A phenylalanine near the end of the target's last long strand gives this site its character: a broad aromatic face beside a greasy groove, with lysines around the rim. The target is a bacterial antibiotic biosynthesis monooxygenase domain, and the binder is a 91-residue helical minibinder. Nothing here has been measured; every structure and every effect on binding is a computed prediction.

Target sequence: MYGLIAKLTAVPNKREELIKILEEGTKNMPGCRSYILAKDAADENVVWVTEIWDRAESHDASLSLATVKDSVARAKPLIAGFEKVAVTNPVGGVGFPSAS

Starting binder sequence: MSEENVRKIRRLIRAFFETDDEKEEREIIKELRKIFEEEGYEETFEFFEKQLKKYKKKYKGSKKKRKKLANLFANVAAYYDDELFLKYFNI

The predicted pose of the binder on its target:
């Protein structure tokens, strides 16, 4: 499996709107097994994204989805910064998504 | 591009690589984005990329600094090109 951990920083007062846009745009992505958005506990502008995909190619292919493209375009002005913190190979744990 | 903004881009890129403070990094990105908006993408991109090539050579042996360079490019230059932004923000 292919995993991503990313840190997004929203422009002031726009974290909730950024989360809403990303939630809407990521609902139906082939090969996506988990896509979790979390608010940072200390920094009011920071959102964490934790992703699990069946393979890296599925994640790359998501760029071709009209819903993803639209969501990225709407999210762009709300993003003060972003970073892919880690690329991982998820192996297990409680709540680990099974192959369908 | 104005002489003032040329000097400001040079100072901001240098400061970005000298700081370890994430808050200061975000402010530098904000200021660089403002210059791109004031001067226009094409002219500013060419100059900005030329400056980053110098840092890419300087930091050839540092994975940390090369990652920091890629992060700066993604948040500033790719931000203003729809195809590049989509590729970098494929989170």
């Amino acid at each position: 499996m292919y995993g991503l951990i990313a840190k997004l920083t929203a422009v002031p007062n726009k974290r909730e709107e950024l989360i809403k846009i990303l939630e809407e745009g990521t609902k139906n992505m082939p090969g996506c097994r988990s896509y979790i958005l979390a608010k940072d506990a200390a920094d009011e502008n920071v959102v964490w994204v934790t992703e699990i995909w069946d393979r890296a190619e599925s994640h790359d292919a998501s760029l071709s989805l009209a819903t993803v493209k639209d969501s990225v375009a709407r999210a762009k002005p709300l993003i003060a910064g972003f970073e892919k913190v880690a690329v991982t190979n998820p192996v297990g744990g409680v709540g680990f998504p099974s192959a369908s | 591009m104005s002489e003032e903004n040329v000097r400001k881009i040079r100072r901001l890129i240098r400061a970005f690589f000298e700081t370890d403070d994430e808050k200061e990094e975000r402010e530098i990105i904000k200021e660089l984005r403002k210059i791109f908006e004031e001067e226009g993408y094409e002219e500013t991109f060419e100059f900005f990329e030329k400056q980053l090539k110098k840092y890419k050579k300087k930091y050839k042996g540092s994975k940390k600094k090369r990652k920091k360079l890629a992060n700066l490019f993604a948040n500033v230059a790719a931000y203003y090109d729809d195809e590049l932004f989509l590729k970098y923000f494929n989170i």

The phenylalanine is target Phe82. In the starting model, binder residues Ala74, Asn75, Phe85, Phe89 and Ile91 all lie against it. Around them, binder Glu22 forms a salt bridge with target Lys7, binder Asp82 forms one with target Lys76, and binder Leu86 sits among target Leu63, Lys69 and Val72. Each mutant below is compared with the incumbent, the best design so far, which at the outset is the starting binder.

The first mutant carries Phe89Tyr, on the binder's last helix. Phe89 fills the groove between target Leu8, Val72, Ile79 and Phe82. The edit is a predicted loss, and the starting binder remains the incumbent. The model finds no settled position for Tyr89, perhaps because its added hydroxyl is poorly suited to such greasy surroundings.

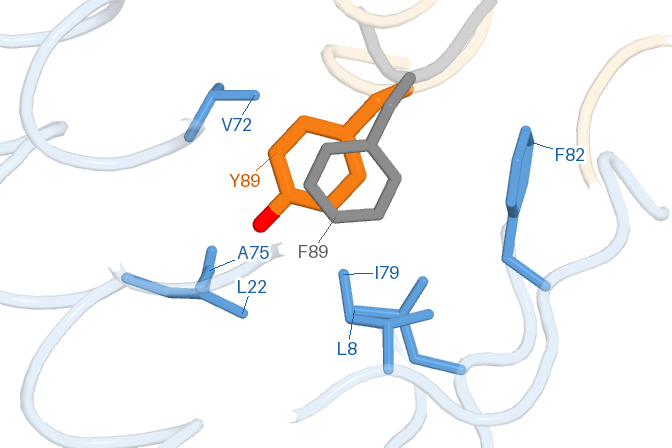
Phe89Tyr near target Leu8, Leu22, Val72, Ala75, Ile79 and Phe82, with the old side chain gray, the new one orange and the target's residues blue. These views use one predicted model apiece and draw its polar contacts as dashes; the text goes by what most predictions agree on, which may be fewer bonds.

The next mutant pairs Ile29Phe, on helix 2, with Tyr80Gln, on helix 4. Ile29 grazes target Ala80, and Tyr80 grazes target Lys76. Together the edits give a large predicted gain, and the double mutant becomes the incumbent. Phe29 now rests against target Gly81, while Gln80 still makes only marginal contact with Lys76. Phenylalanine's larger surface may help on this small-residue stretch, but the two edits are not separated.

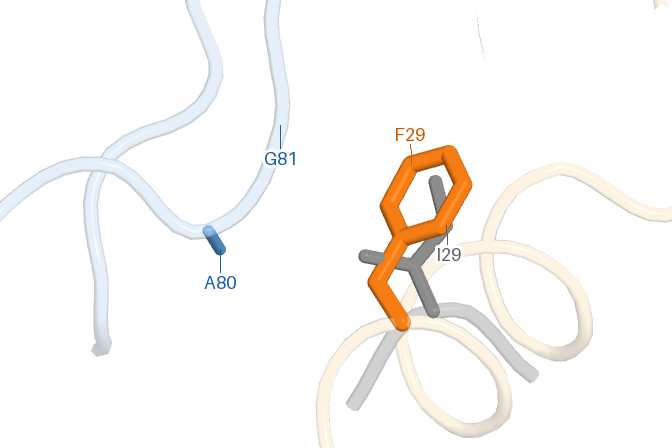
Ile29Phe beside target Ala80 and Gly81.

Ala74Asp and Asn90Trp come together in the following mutant. Ala74 lies against target Phe82; Asn90, near the binder's C-terminus, pairs through its backbone with target His59 and Lys84 and leans on His59 and Leu63. The result is a predicted loss, so the incumbent stays. Asp74 still touches Phe82, and Trp90 spreads over target Thr26, Met29, His59, Leu63, Val68 and Val72, with a hydrogen bond to Ser62. The added contacts do not explain the loss, though binder Ile91 does give up its packing on Phe82.

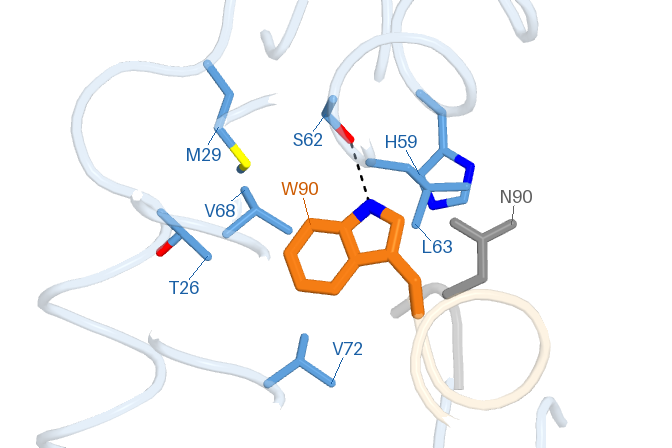
Asn90Trp among target Thr26, Met29, His59, Ser62, Leu63, Val68 and Val72.

Another mutant combines Asp81Glu, in the loop before the last helix, with Phe85Met, on that helix. Asp81 has marginal contact with target Lys76, whereas Phe85 packs on target Val72, Lys76 and Phe82. This pair is a large predicted loss and is dropped. Met85 reaches the same three residues, but without an aromatic ring, which may weaken the packing. Elsewhere, binder Ile91 loses its contact with target Ala6 and its backbone hydrogen bond to target Tyr35.

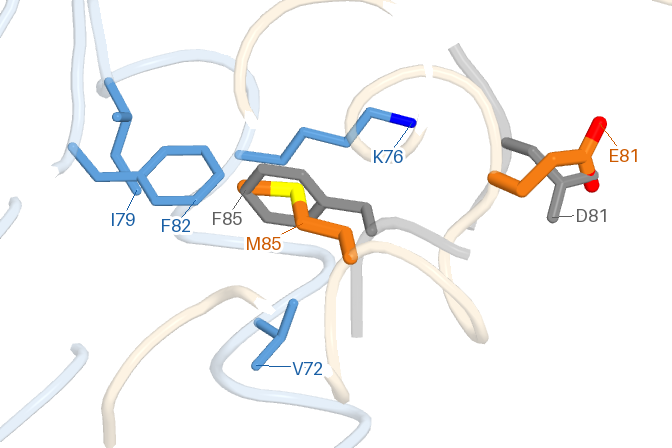
Phe85Met and Asp81Glu near target Val72, Lys76, Ile79 and Phe82.

Leu86Gln and Phe89Gln are tried together on the last helix. Leu86 sits against target Leu63, Lys69 and Val72, and Phe89 occupies its groove between target Leu8, Val72, Ile79 and Phe82. The outcome is a large predicted loss, leaving the incumbent in place. Neither glutamine settles into a reliable position; replacing two greasy side chains with polar ones probably costs much of the packing here.

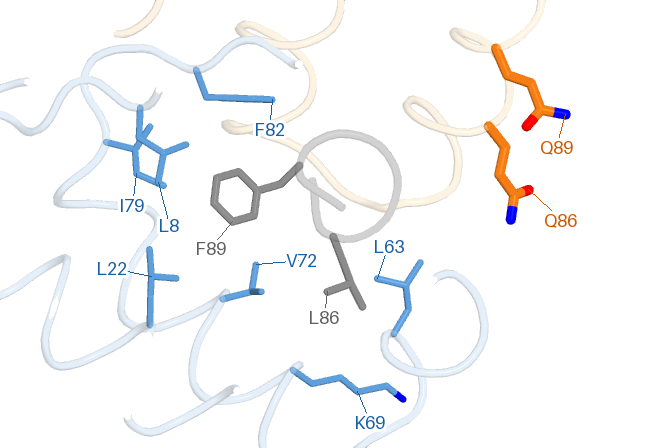
Phe89Gln and Leu86Gln, laid onto the earlier design's pose, near target Leu8, Leu22, Leu63, Lys69, Val72, Ile79 and Phe82.

In the next mutant, Glu22Asp on helix 2 accompanies Tyr79Glu on helix 4. Glu22 holds its salt bridge with target Lys7. Tyr79 packs on target Lys76 and hydrogen-bonds to that lysine's backbone through its side chain, with a further hydrogen bond from its own backbone. The pair brings a large predicted loss and is not kept. The model places neither new residue with confidence. Glutamate lacks tyrosine's aromatic ring, a likely cost at position 79, but the share due to Asp22 is unknown.

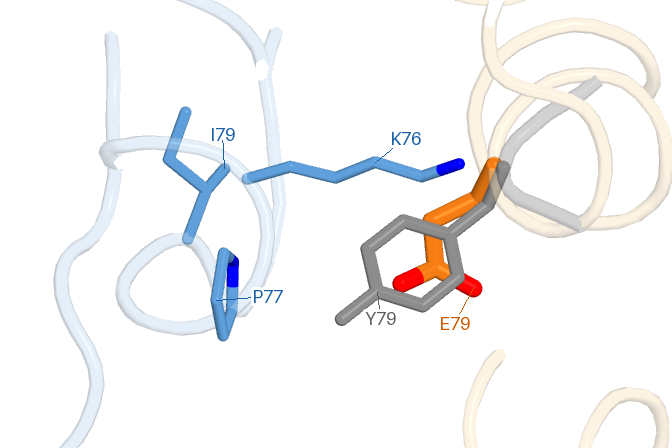
Tyr79Glu near target Lys76, Pro77 and Ile79.

Phe29Leu and Asn90Lys make up the following mutant. Phe29 rests on target Gly81, and Asn90 keeps its backbone hydrogen bonds to target His59 and Lys84 while packing on His59 and Leu63. The model predicts a large loss, and the incumbent is unchanged. No dependable position emerges for Leu29 or Lys90. Lysine is considerably longer than asparagine and may not fit this corner, though the pairing leaves the cause open.

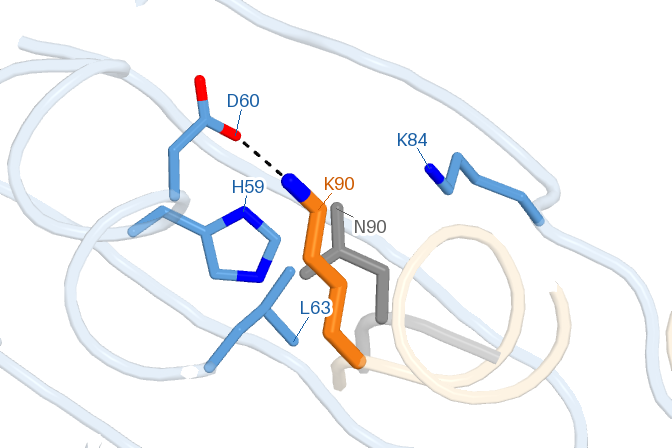
Asn90Lys near target His59, Asp60, Leu63 and Lys84.

A further mutant joins Arg26Ile, on helix 2, to Asn75Lys, on helix 4. Arg26 lies along target Thr9 and Ala80; Asn75 packs on target Phe82 and hydrogen-bonds through its side chain to the backbone there. Together they produce a large predicted loss, and neither is carried forward. Both new side chains lack a settled place in the model. Lysine's extra length may disturb the close fit of Asn75, but Ile26 could be equally responsible.

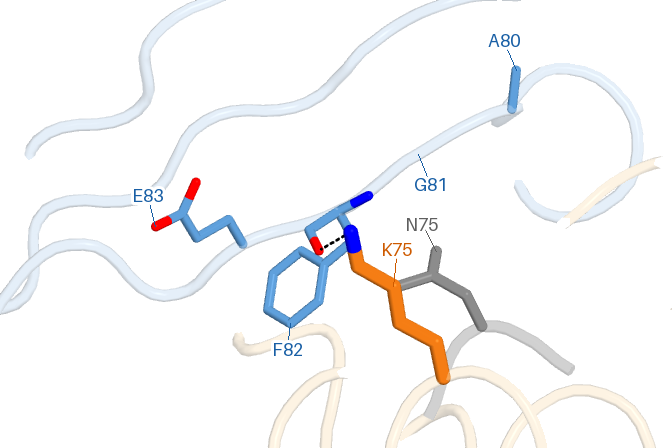
Asn75Lys near target Ala80, Gly81, Phe82 and Glu83.

Lys87Pro and Phe89Leu both fall on the last helix. Lys87 skims target Leu63, and Phe89 fills the space between target Leu8, Val72, Ile79 and Phe82. This mutant is a large predicted loss, so the incumbent holds. Pro87 packs on Leu63, but Leu89 keeps only Val72 and Ile79, and binder Ile91 lets go of target Phe82 and Lys84. Proline commonly disrupts helices, which may contribute; the smaller Leu89 is not tested separately here.

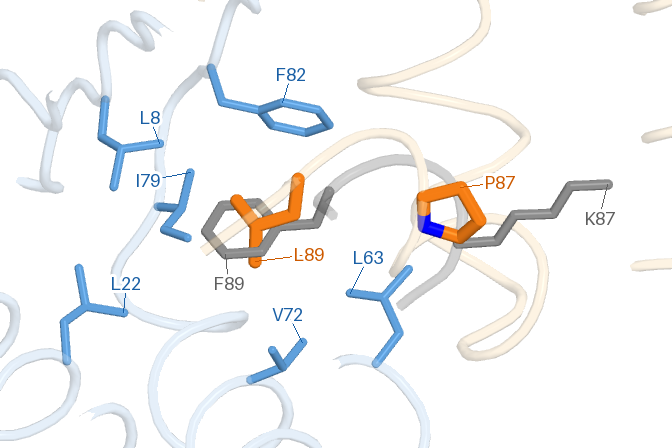
Phe89Leu and Lys87Pro near target Leu8, Leu22, Leu63, Val72, Ile79 and Phe82.

The next mutant has one edit, Glu22Arg. Glu22 forms the salt bridge with target Lys7. Reversing its charge is a large predicted loss, and the glutamate stays. Arg22 sits close to the like-charged Lys7, and although it pairs with target Glu83, binder Lys67 loses its own salt bridge to that residue. Repulsion from Lys7 is the likely cost.

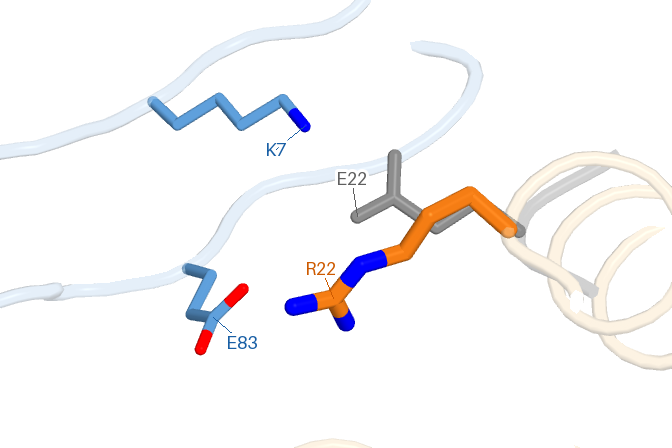
Glu22Arg between target Lys7 and Glu83.

Arg33Glu, on helix 2, is then combined with Phe89Leu. Arg33 hydrogen-bonds through its side chain to the backbone of target Ile79 and Ala80, while Phe89 packs on target Leu8, Val72, Ile79 and Phe82. The double mutant is a large predicted loss and is set aside. Neither replacement finds a clear position. Losing arginine's positive, hydrogen-bonding side chain may matter, but Leu89 is changed at the same time.

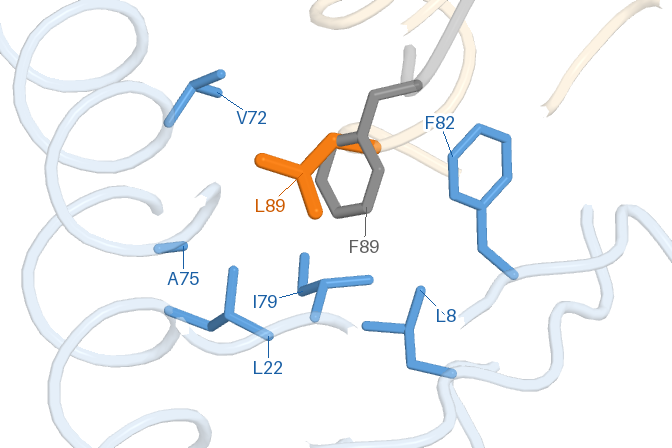
Phe89Leu near target Leu8, Leu22, Val72, Ala75, Ile79 and Phe82.

Glu37Asp is the sole edit in the mutant that follows. Glu37 lies toward the far end of helix 2 and has no lasting contact with the target. The change is a predicted gain, and Asp37 joins the incumbent. Asp37 makes no lasting contact either, and binder Asn71 even loses its packing on target Glu83. The contacts therefore do not explain the improvement.

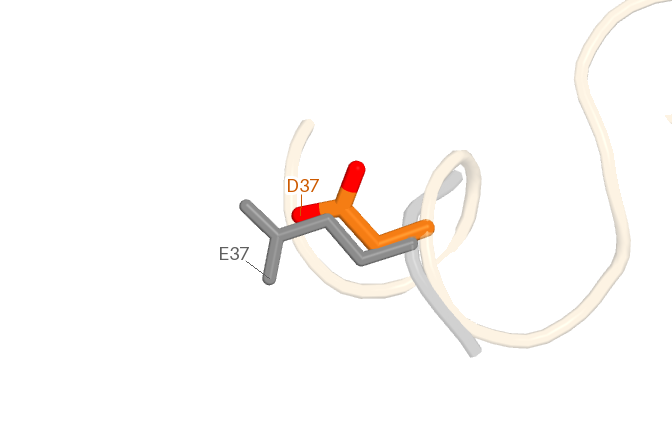
Glu37Asp, at a position with no target residue close enough to draw.

Lys30Leu, also on helix 2, is tested alone. Lys30 has no lasting contact with the target. The edit is a predicted loss, and lysine is retained. Leu30 does pack on target Ala80, and binder Arg26 gains a salt bridge with target Asp43. In exchange, Arg26 leaves Ala80 and binder Asn90 stops packing on target His59. The new greasy contact may simply come at its neighbors' expense.

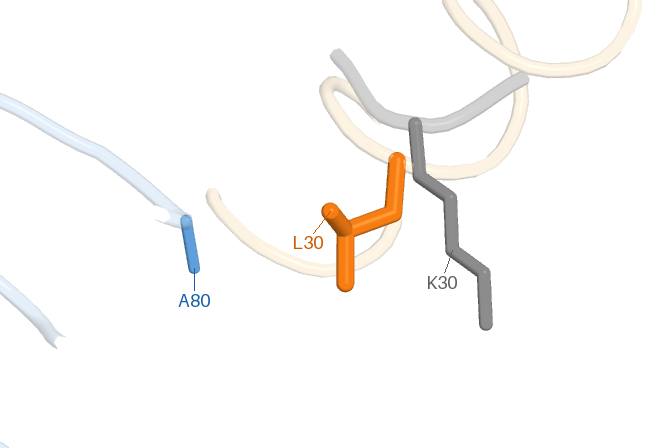
Lys30Leu beside target Ala80.

Phe89Tyr returns as a single edit, now on the updated incumbent. There Phe89 packs on target Leu8, Leu22, Val72, Ile79 and Phe82. The result is a large predicted loss, and phenylalanine stays. Tyr89 keeps Ile79 and Phe82 but loses the other three. As before, a polar hydroxyl in a greasy groove is a plausible reason.

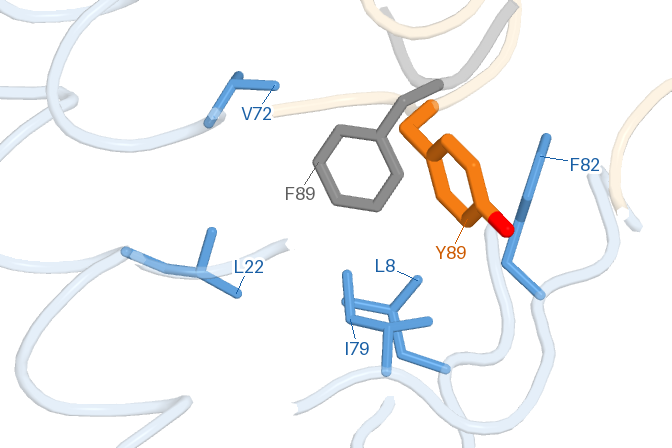
Phe89Tyr near target Leu8, Leu22, Val72, Ile79 and Phe82.

Lys30Leu reappears with Asn90Gln. Lys30 has no lasting target contact; Asn90 has its backbone hydrogen bonds to target His59 and Lys84 and its packing on His59 and Leu63. The pair is a large predicted loss, and the incumbent stands. Leu30 gains no lasting contact this time. Gln90 hydrogen-bonds to and packs on Lys84 but abandons His59 and Leu63. The longer side chain may suit this corner less well, although Leu30 is also a predicted loss alone.

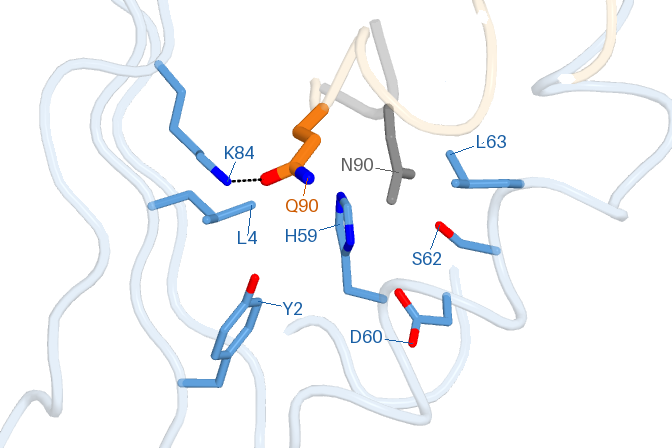
Asn90Gln near target Tyr2, Leu4, His59, Asp60, Ser62, Leu63 and Lys84.

Arg26Lys and Asp81Asn are introduced together. Arg26 packs on target Thr9 and Ala80, while Asp81 has no lasting target contact. The outcome is a predicted gain, and both edits enter the incumbent. Lys26 keeps Thr9 and Ala80 and adds target Gly81; Asn81 remains without a lasting contact. Lysine preserves the positive charge and may pack a little more fully, but credit cannot be divided between the two.

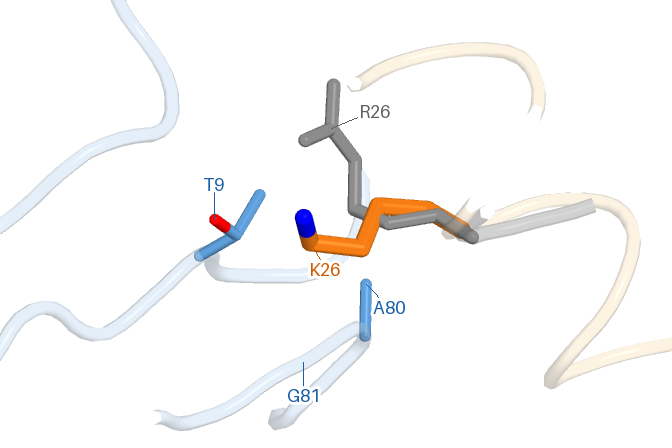
Arg26Lys near target Thr9, Ala80 and Gly81.

Arg33Leu and Ile91Leu form the next pair. Arg33 bonds through its side chain to the backbone of target Ile79 and Ala80. Ile91, the binder's terminal residue, packs on target Ala6, Val49, Phe82 and Lys84 and forms a backbone hydrogen bond to Tyr35. The model gives a large predicted loss, and the incumbent is unchanged. Neither leucine is placed reliably. Leucine cannot replace arginine's side-chain hydrogen bonds, a probable cost, but the effect of Leu91 is not isolated.

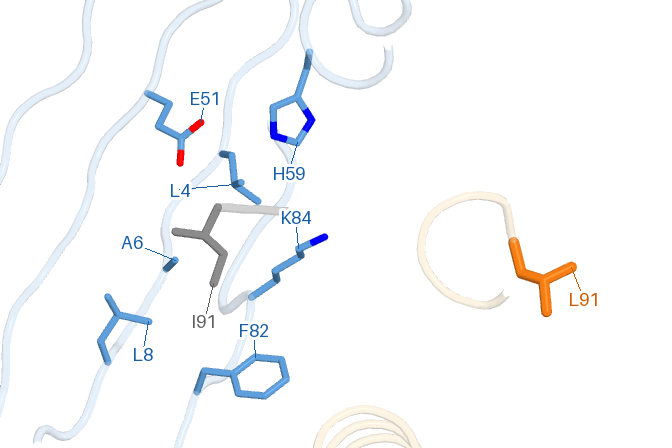
Ile91Leu, laid onto the earlier design's pose, near target Leu4, Ala6, Leu8, Glu51, His59, Phe82 and Lys84.

Glu22Trp and Phe89Tyr are combined in another mutant. Glu22 pairs with target Lys7, and Phe89 packs on target Leu8, Leu22, Val72, Ile79 and Phe82. This is a large predicted loss, and neither edit is kept. Trp22 covers target Lys7, Thr9 and Gly81 and hydrogen-bonds to Thr9, while Tyr89 loses only Leu22. Yet binder Lys26 leaves Gly81, Arg33 loses its bond to the Ile79 backbone, and Asn90 loses its backbone bond to His59. Giving up the charge pair with Lys7 may be part of the cost.

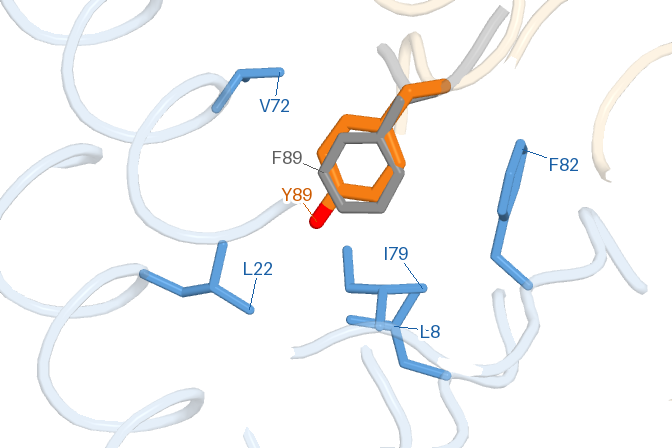
Phe89Tyr near target Leu8, Leu22, Val72, Ile79 and Phe82.

Phe89Gln is now made alone. Phe89 packs on the same five target residues, Leu8, Leu22, Val72, Ile79 and Phe82. The edit is a large predicted loss, and the incumbent keeps its phenylalanine. Gln89 retains only Val72, and binder Asn90 lets go of His59 and Leu63, despite new contacts from Asn90 and Ile91 elsewhere. A polar, non-aromatic side chain is probably a poor filler for this groove.

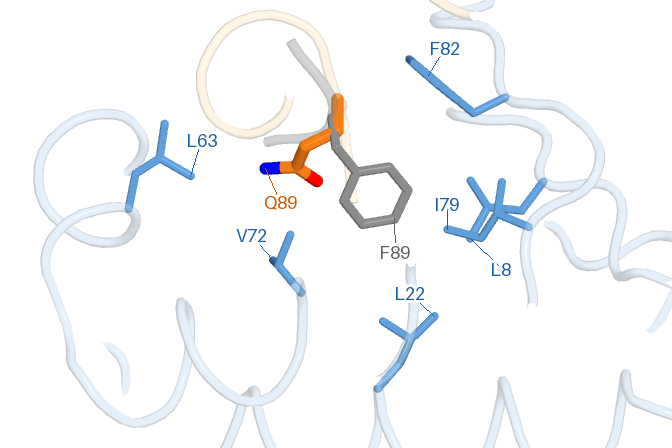
Phe89Gln near target Leu8, Leu22, Leu63, Val72, Ile79 and Phe82.

The best design overall is therefore the incumbent carrying Arg26Lys, Ile29Phe, Glu37Asp, Tyr80Gln and Asp81Asn, a large predicted gain over the starting binder.

Final binder sequence: MSEENVRKIRRLIRAFFETDDEKEEKEIFKELRKIFDEEGYEETFEFFEKQLKKYKKKYKGSKKKRKKLANLFANVAAYQNDELFLKYFNI

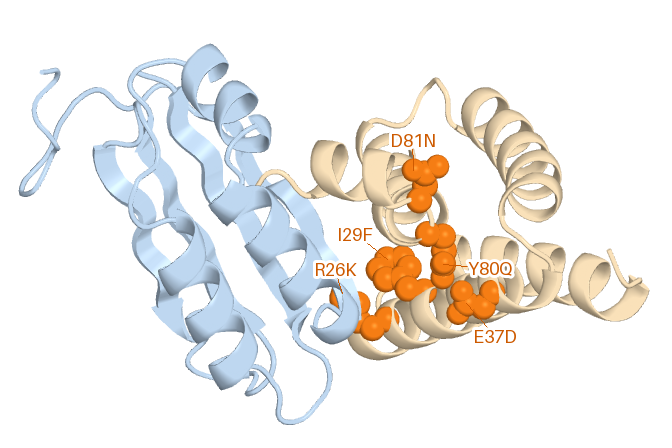
The whole final complex, with the target pale blue, the binder pale orange and the side chains that differ from the start shown as orange spheres.

The predictions favor a greasy last helix set into the target's groove. Position 89 is the clearest case: phenylalanine is preferred, tyrosine and glutamine each lose on their own, and leucine loses in both pairs that contain it. Phe85 and Leu86 probably belong to the same packed surface, although their replacements were only tried alongside other edits.

Around the groove, the predictions favor matched charge and hydrogen bonding. Position 22 needs a negative side chain facing target Lys7; arginine there loses alone, and the paired losses with aspartate and tryptophan suggest that glutamate's length and charge both help. Arg33, Asn75 and Tyr79 hydrogen-bond to the target's backbone and look worth keeping, with the caution that each was changed only in a pair. At the C-terminus, compact Asn90 and Ile91 also appear best left alone: tryptophan, lysine and glutamine at 90 all accompany losses, even when they gain contacts.

Helix 2 tolerates more change. Phe29 and Lys26 come with predicted gains beside the target's small Ala80 and Gly81, but each arrived with a partner. Leucine at position 30 is best avoided, and the benefit of Asp37 remains unexplained. Above all, the predictions warn against polar side chains in the groove, like charge beside Lys7, and counting new contacts without asking which old ones they displace.